# Nanobody mutations against a bacterial acyl carrier protein

The target is a bacterial acyl carrier protein, which ferries intermediates during fatty acid synthesis.

Target sequence: MITESNRRVVKYMDEIFNKVKKIVADQLSVNEADVQIDSTFIDDLGADSLDIVELIMAFEEEFEIEIPDDAAEKIKTVKDAVDYIEKQK

Starting nanobody: EVQLVESGGGVVQPGGSLRLSCVASRILFDDDIMAWYRQTPGNQRDWLATISRHGFTVYADSVKGRFTVSRDNAKNTVYLQMNSLRPEDTALYYCRDDDDDYWGQGTLVTVSS

Modelled complex:
């Protein structure tokens, strides 16, 4: 196992998180400081079902990826989104 | 400058659980990448898990599903929760600041019947 490769992976996930945090804060009108890795979009951040659809679309645009419906259904927390995005890139 | 102090080691039976702590004496730097390693006599240190500033983790295959790393940035502390321990987990466990190559002195874990 290559230690430097593992460091680069988690650092990259932090970079993705910072972009996701900004999108989520803007779309849901919450403070960036309230958006944490374990935050749920619905329960913690107050998103409704339309907000979720719009968030998924914003992630697809920002990161130039596709998030199919079955993957989108599993994205409940900020960590879930970051994990999926990291895997696609 | 960072000083790292591991604690929580001890003797535990196979199948048991143990939680290690690593306290940093100073605020971590921008990247804040922390890791756990272990070492047995005569061997190089083995990487176990890495955690980012915001809590993203990767694990070595040998411990995935049994060990969980977490952190409390307000306390400058990283934890290693070890479950389903085996005799081969017996080792000196170190935390490391991967960004600045600082190591703690280690805490000993012994898994024996």
């Amino acid at each position: 196992m290559i230690t430097e490769s593992n460091r680069r992976v988690v650092k990259y996930m932090d970079e993705i998180f910072n972009k996701v945090k900004k999108i989520v804060a803007d779309q849901l009108s919450v403070n960036e400081a309230d958006v944490q890795i374990d935050s749920t979009f619905i329960d913690d951040l107050g998103a409704d079902s339309l907000d979720i659809v719009e968030l998924i679309m914003a992630f697809e645009e920002e990161f130039e990826i596709e998030i199919p419906d079955d993957a989108a259904e599993k994205i409940k927390t900020v960590k879930d989104a970051v994990d999926y995005i990291e895997k696609q890139k | 400058e960072v000083q790292l102090v591991e604690s929580g080691g001890g003797v535990v039976q196979p199948g048991g659980s143990l939680r290690l702590s690593c306290v940093a004496s100073r605020i971590l730097f921008d990247d804040d990448i922390m890791a756990w390693y272990r070492q047995t006599p005569g061997n190089q240190r083995d990487w176990l898990a890495t955690i980012s500033r915001h809590g993203f983790t990767v694990y070595a295959d040998s411990v995935k599903g049994r060990f969980t790393v977490s952190r409390d940035n307000a306390k400058n502390t990283v934890y290693l929760q070890m479950n389903s321990l085996r005799p081969e987990d017996t080792a000196l466990y170190y935390c490391r600041d991967d960004d600045d190559d600082y190591w703690g002195q280690g805490t000993l874990v012994t898994v024996s019947s």

The site is mostly helical: target V10, M13, F17, V82 and loop residue I37 form a hydrophobic patch bordered by N6, R7, K11 and D14. Numbering is sequential along each chain, not by an antibody scheme. All structures and outcomes are computed, with no experimental confirmation. Each step mutates the parent, the best binder so far.

## Step 1: F56Y and D98L

F56Y with D98L appears to compromise predicted binding severely. The parent's F56, in CDR2, lies against target M13, D14, F17, I37 and V82, while its D98, in CDR3, grazes target T3 and R7. The variant cannot be placed reliably, leaving the cause open.

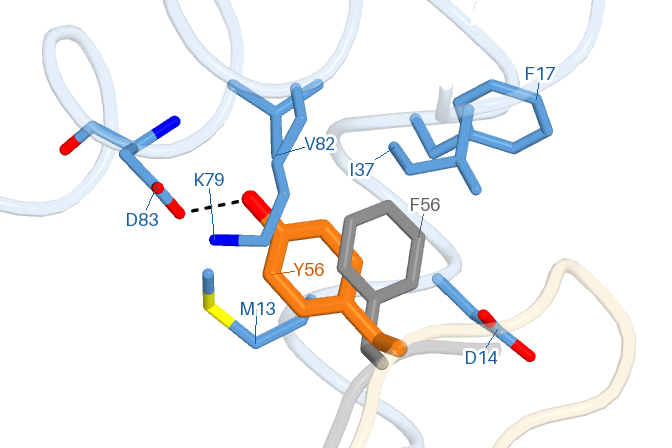
F56Y near target M13, F17, I37 and V82, with the old side chain gray, the new one orange and target residues blue. The close-ups each come from a single predicted structure, whose polar contacts are dashed; the discussion ignores those that don't recur across predictions.

## Step 2: I33V and T50V

The modelled complex with I33V and T50V is likely tighter than the parent's. In CDR1, V33 keeps target R7 and V10 and adds K11. In CDR2, V50 settles against target N6 and V10, which threonine only brushed, though binder V58 loses V10. Swapping a hydroxyl for a methyl may suit this nonpolar surface. Neither mutation is isolated, and both carry forward.

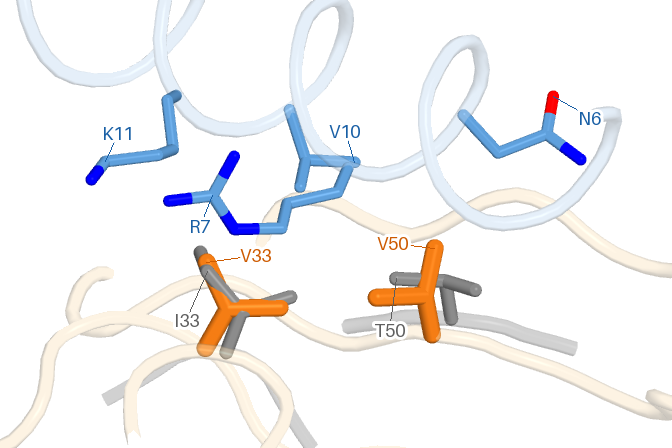
I33V and T50V beside target N6, R7, V10 and K11.

## Step 3: F56Y and R96K

Predicted binding after F56Y and R96K is worse than the parent's. Y56 gains a backbone hydrogen bond with target D14 but loses V10 and V82; position 96 makes no lasting contact either way. Other contacts shift toward target M1 and I2, suggesting that the added hydroxyl displaces the binder.

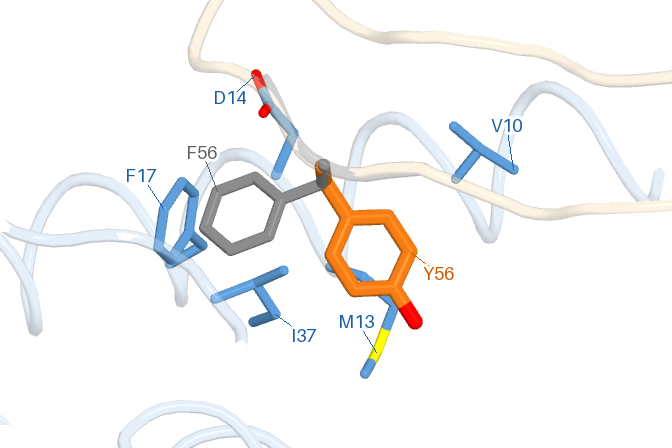
F56Y near target V10, M13, D14 and F17, with the old binder laid onto the new pose.

## Step 4: S52D and R96D

S52D with R96D is predicted to weaken binding sharply, and no dependable pose emerges. The parent's S52 touches target V10 and hydrogen-bonds to D14, which would plausibly repel an aspartate. Binder R96 has no steady target contact, but reversing its charge could matter indirectly.

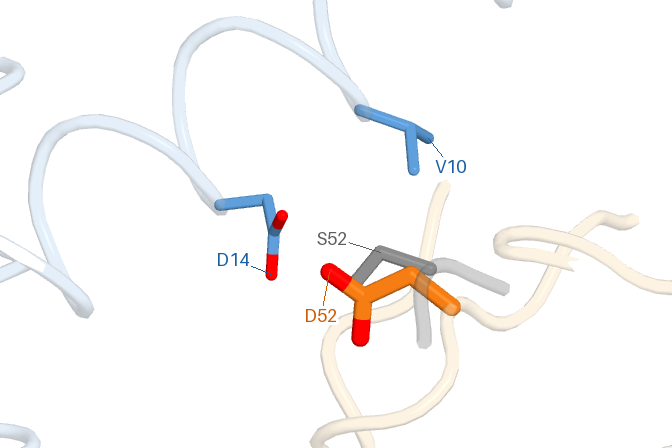
S52D beside target V10 and D14.

## Step 5: F56L and V58E

The complex bearing F56L and V58E is expected to be far looser, with its geometry unresolved. Leucine may underfill the patch that binder F56 covers, while glutamate puts a charge where binder V58 rested on target N6.

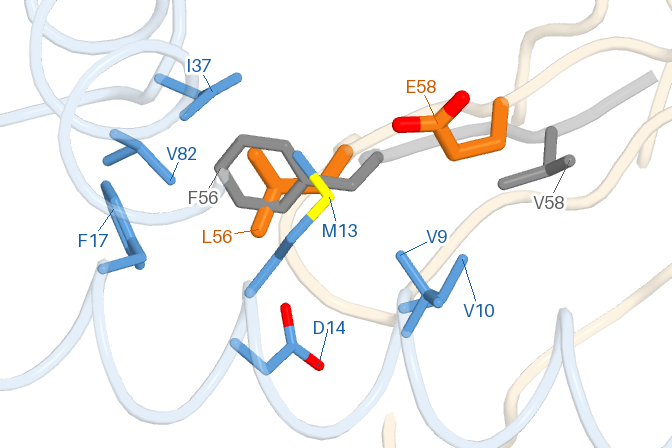
F56L and V58E near target V10, M13, F17 and V82.

## Step 6: S52G and D98L

Computed binding after S52G and D98L is far worse than the parent's. L98 sits more firmly against target T3 and R7 than aspartate did, but G52 only skims target V10 and loses the hydrogen bond to D14. Losing the serine may outweigh the new packing, although leucine could itself be harmful.

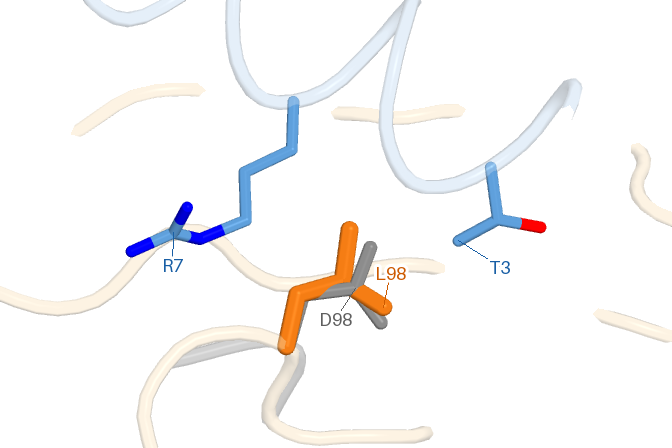
D98L beside target T3 and R7.

## Step 7: V33F and V58L

V33F with V58L appears to reduce modelled binding greatly. F33 loses target R7, and L58 trades target N6 for V10. Binder W47 and V50 also leave N6. The bulkier side chains may unseat the interface, despite gains such as a salt bridge from binder D98 to target R7.

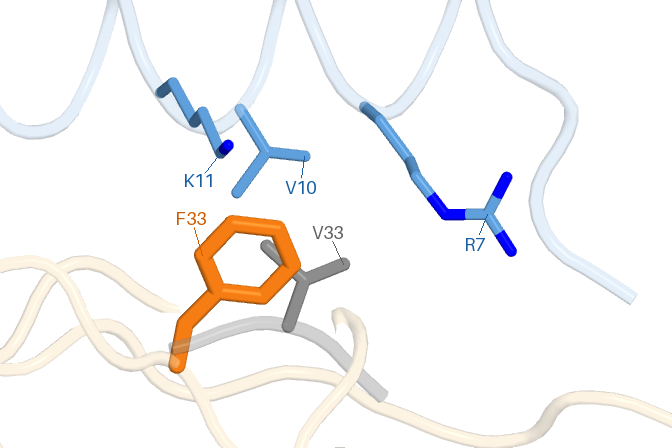
V33F beside target R7, V10 and K11.

## Step 8: H54N and F56I

With H54N and F56I, the predicted complex is much looser. N54 keeps histidine's packing and adds hydrogen bonds to target D14 and N18. I56, however, reaches only target M13 and I37, and binder R53 loses its backbone bond to target D14. The polar gains seemingly cannot replace the ring's broad coverage.

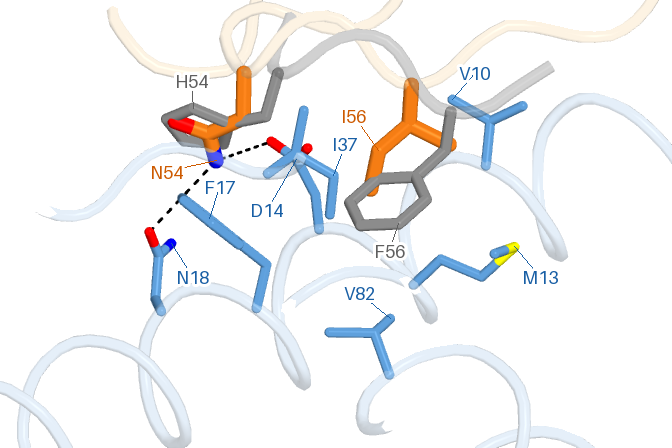
H54N and F56I near target M13, D14, F17, N18 and I37.

## Step 9: V50I and F56L

Expected binding after V50I and F56L falls far below the parent's, and no reliable pose is found. Isoleucine may crowd target N6 and V10, where V50 fits. Both F56L variants fare badly, pointing toward the missing ring without isolating it.

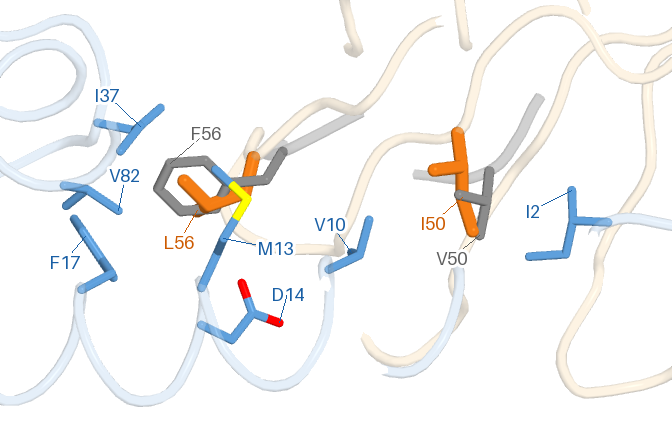
V50I and F56L near target I2, V10, M13 and F17.

## Step 10: R53Y and G55A

R53Y with G55A appears neutral in the prediction. Y53 keeps the backbone hydrogen bond to target D14, which presumably depends little on the side chain. A55 gives up only glycine's faint touch on target I37. The parent stays.

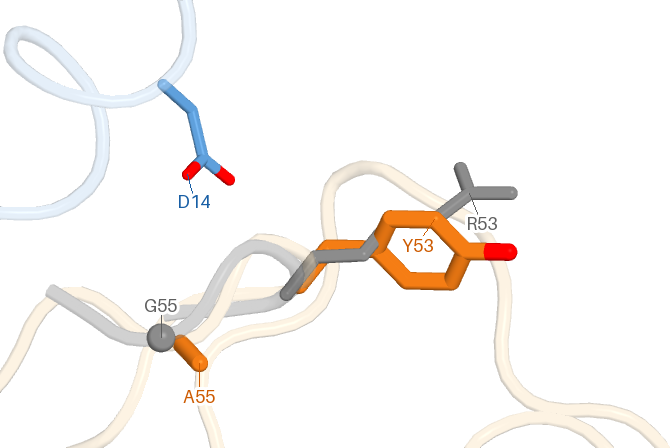
R53Y and G55A near target D14.

## Step 11: D31S and H54F

The computed complex with D31S and H54F is likely tighter than the parent's. F54 retains target D14 and F17, extends to N18 and makes a backbone hydrogen bond to D14. A more hydrophobic ring may suit F17. Binder position 31 has no steady contact before or after, though an indirect contribution remains possible. Both mutations carry forward.

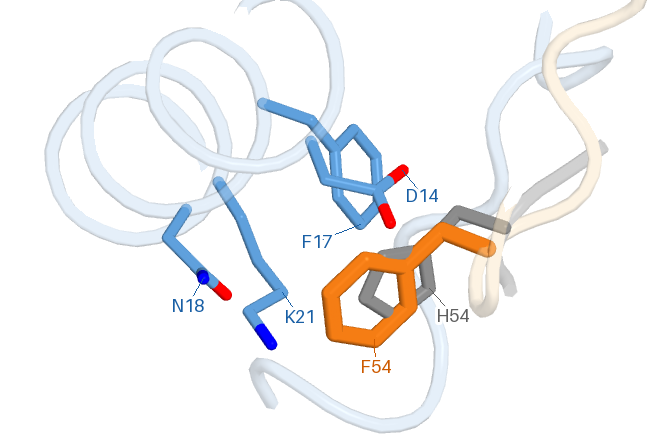
H54F beside target D14, F17, N18 and K21.

## Step 12: D32N and D99E

Predicted binding after D32N and D99E is on par with the parent's. N32 loses contact with target K11, while E99 preserves the salt bridge to that lysine and adds packing against it. These changes may offset each other, and neither is kept.

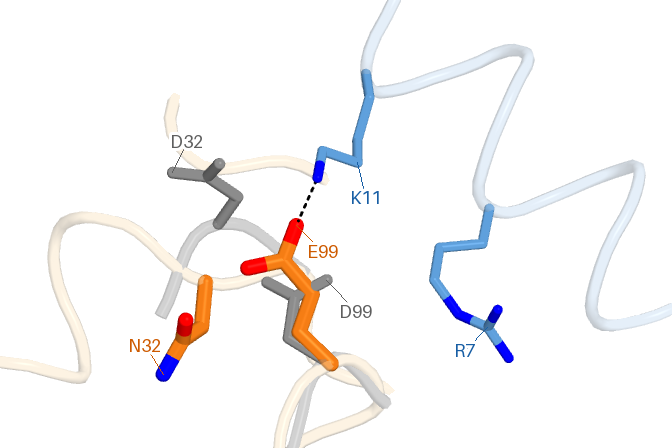
D32N and D99E near target R7 and K11.

## Step 13: F54I and D98A

F54I with D98A leaves modelled binding about the same. I54 holds target D14 and F17 but not N18, and A98 still touches target R7. Binder D32 gains a salt bridge to target K11, and binder Y37 a hydrogen bond to target T3, perhaps compensating. The parent stays.

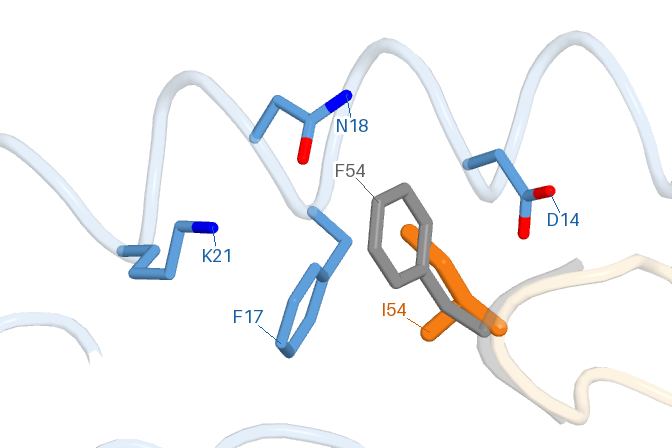
F54I beside target D14, F17, N18 and K21.

## Step 14: F56V and V58S

The complex bearing F56V and V58S is predicted to be far looser and has no trustworthy pose. Valine is probably too short to span the patch beneath binder F56, and serine offers target N6 less packing surface than V58.

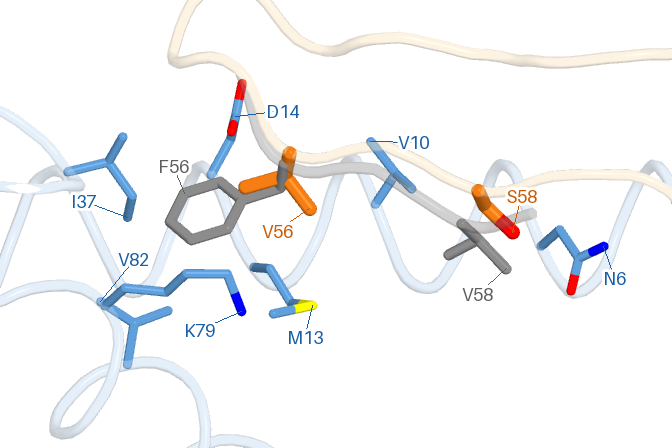
F56V and V58S near target N6, V10, M13, I37 and V82.

## Step 15: F54Y and V58R

Computed binding after F54Y and V58R is better than the parent's. Y54 keeps phenylalanine's contacts and adds a hydrogen bond to target N18. R58 retains target N6, adds V10 and forms a salt bridge with E86. Each adds a polar partner without sacrificing packing, so either may drive the gain. Both carry forward.

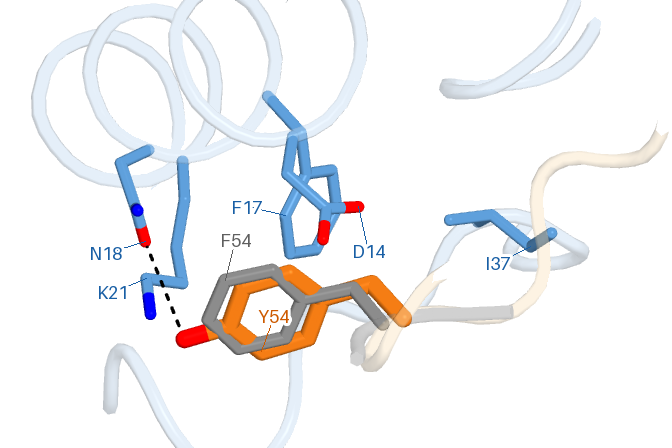
F54Y beside target D14, F17, N18, K21 and I37.

## Step 16: Y54F and F56E

Y54F with F56E is expected to damage binding heavily, and the binder's placement becomes uncertain. F54 lacks the hydroxyl for bonding to target N18 but served in an earlier parent, so a charge in the hydrophobic patch is the likelier cause.

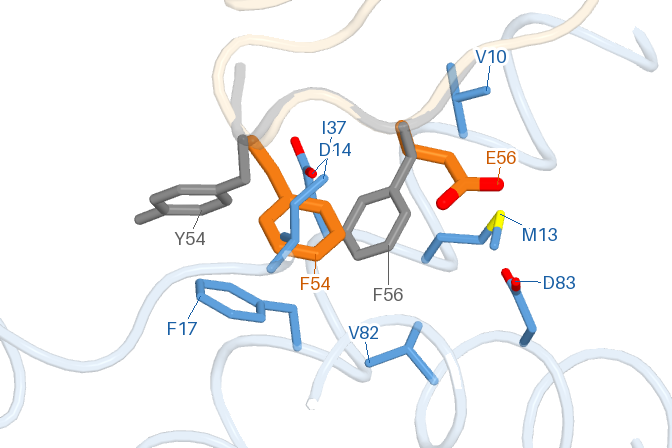
Y54F and F56E near target M13, D14, F17 and V82, with the variant laid onto the earlier design's pose.

## Step 17: F56W and R58V

The modelled complex with F56W and R58V is much looser than the parent's. W56 reaches target K79 but leaves D14 and F17, suggesting that the larger ring sits differently. V58 loses target V10 and the E86 salt bridge, so both mutations may contribute.

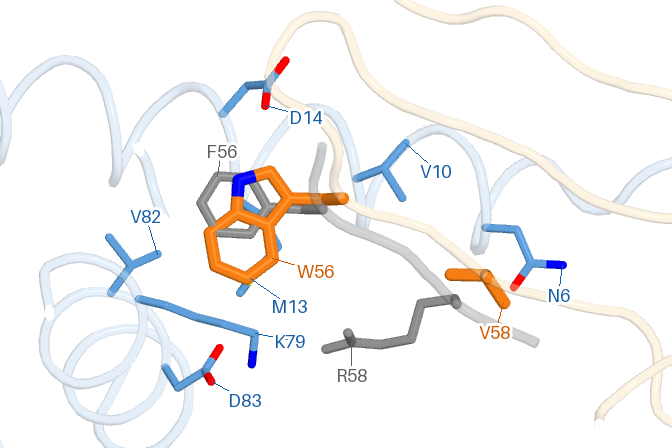
F56W and R58V near target N6, V10, M13, K79 and V82.

## Step 18: S52N and D99E

Predicted binding after S52N and D99E is far worse, with no credible pose. The parent's D99 forms salt bridges with target R7 and K11, and glutamate there was tolerated in step 12. Suspicion therefore falls on asparagine, perhaps too large for serine's place against target V10 and D14.

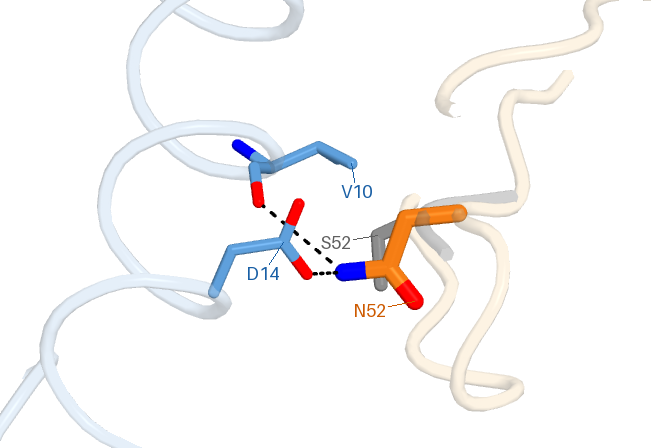
S52N beside target V10 and D14.

## Final design: D31S, I33V, T50V, H54Y and V58R

The best design comes from step 15. It is predicted to bind far better than the start, with a confidently modelled interface.

Final sequence: EVQLVESGGGVVQPGGSLRLSCVASRILFDSDVMAWYRQTPGNQRDWLAVISRYGFTRYADSVKGRFTVSRDNAKNTVYLQMNSLRPEDTALYYCRDDDDDYWGQGTLVTVSS

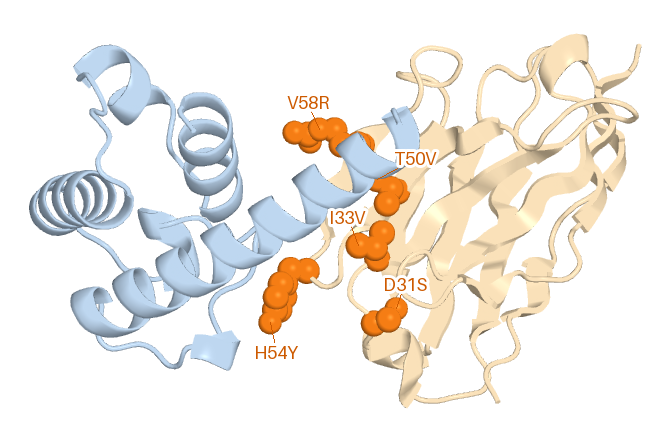
The final complex, target pale blue and binder pale orange, with side chains that differ from the start as orange spheres.

## What this target wants

The predictions favor an interface built on CDR2, with binder F56 covering target V10, M13, F17, I37 and V82, and a small serine at 52 hydrogen-bonding to target D14. Around these, they favor side chains that combine packing with polar bonding: Y54 against target F17 and N18, and R58 reaching target E86. Compact valines at binder 33 and 50 suit the surface around target V10, and an acidic residue at binder 99 complements target R7 and K11. Binder position 53 bonds through its backbone and seems permissive.

The predictions argue against replacing F56, whether with an aliphatic, charged or larger aromatic residue. They also disfavor removing, enlarging or charging the side chain at 52, and adding hydrophobic bulk at 33 and 58 together. Because every mutation came paired with another, these preferences for single positions remain inferences.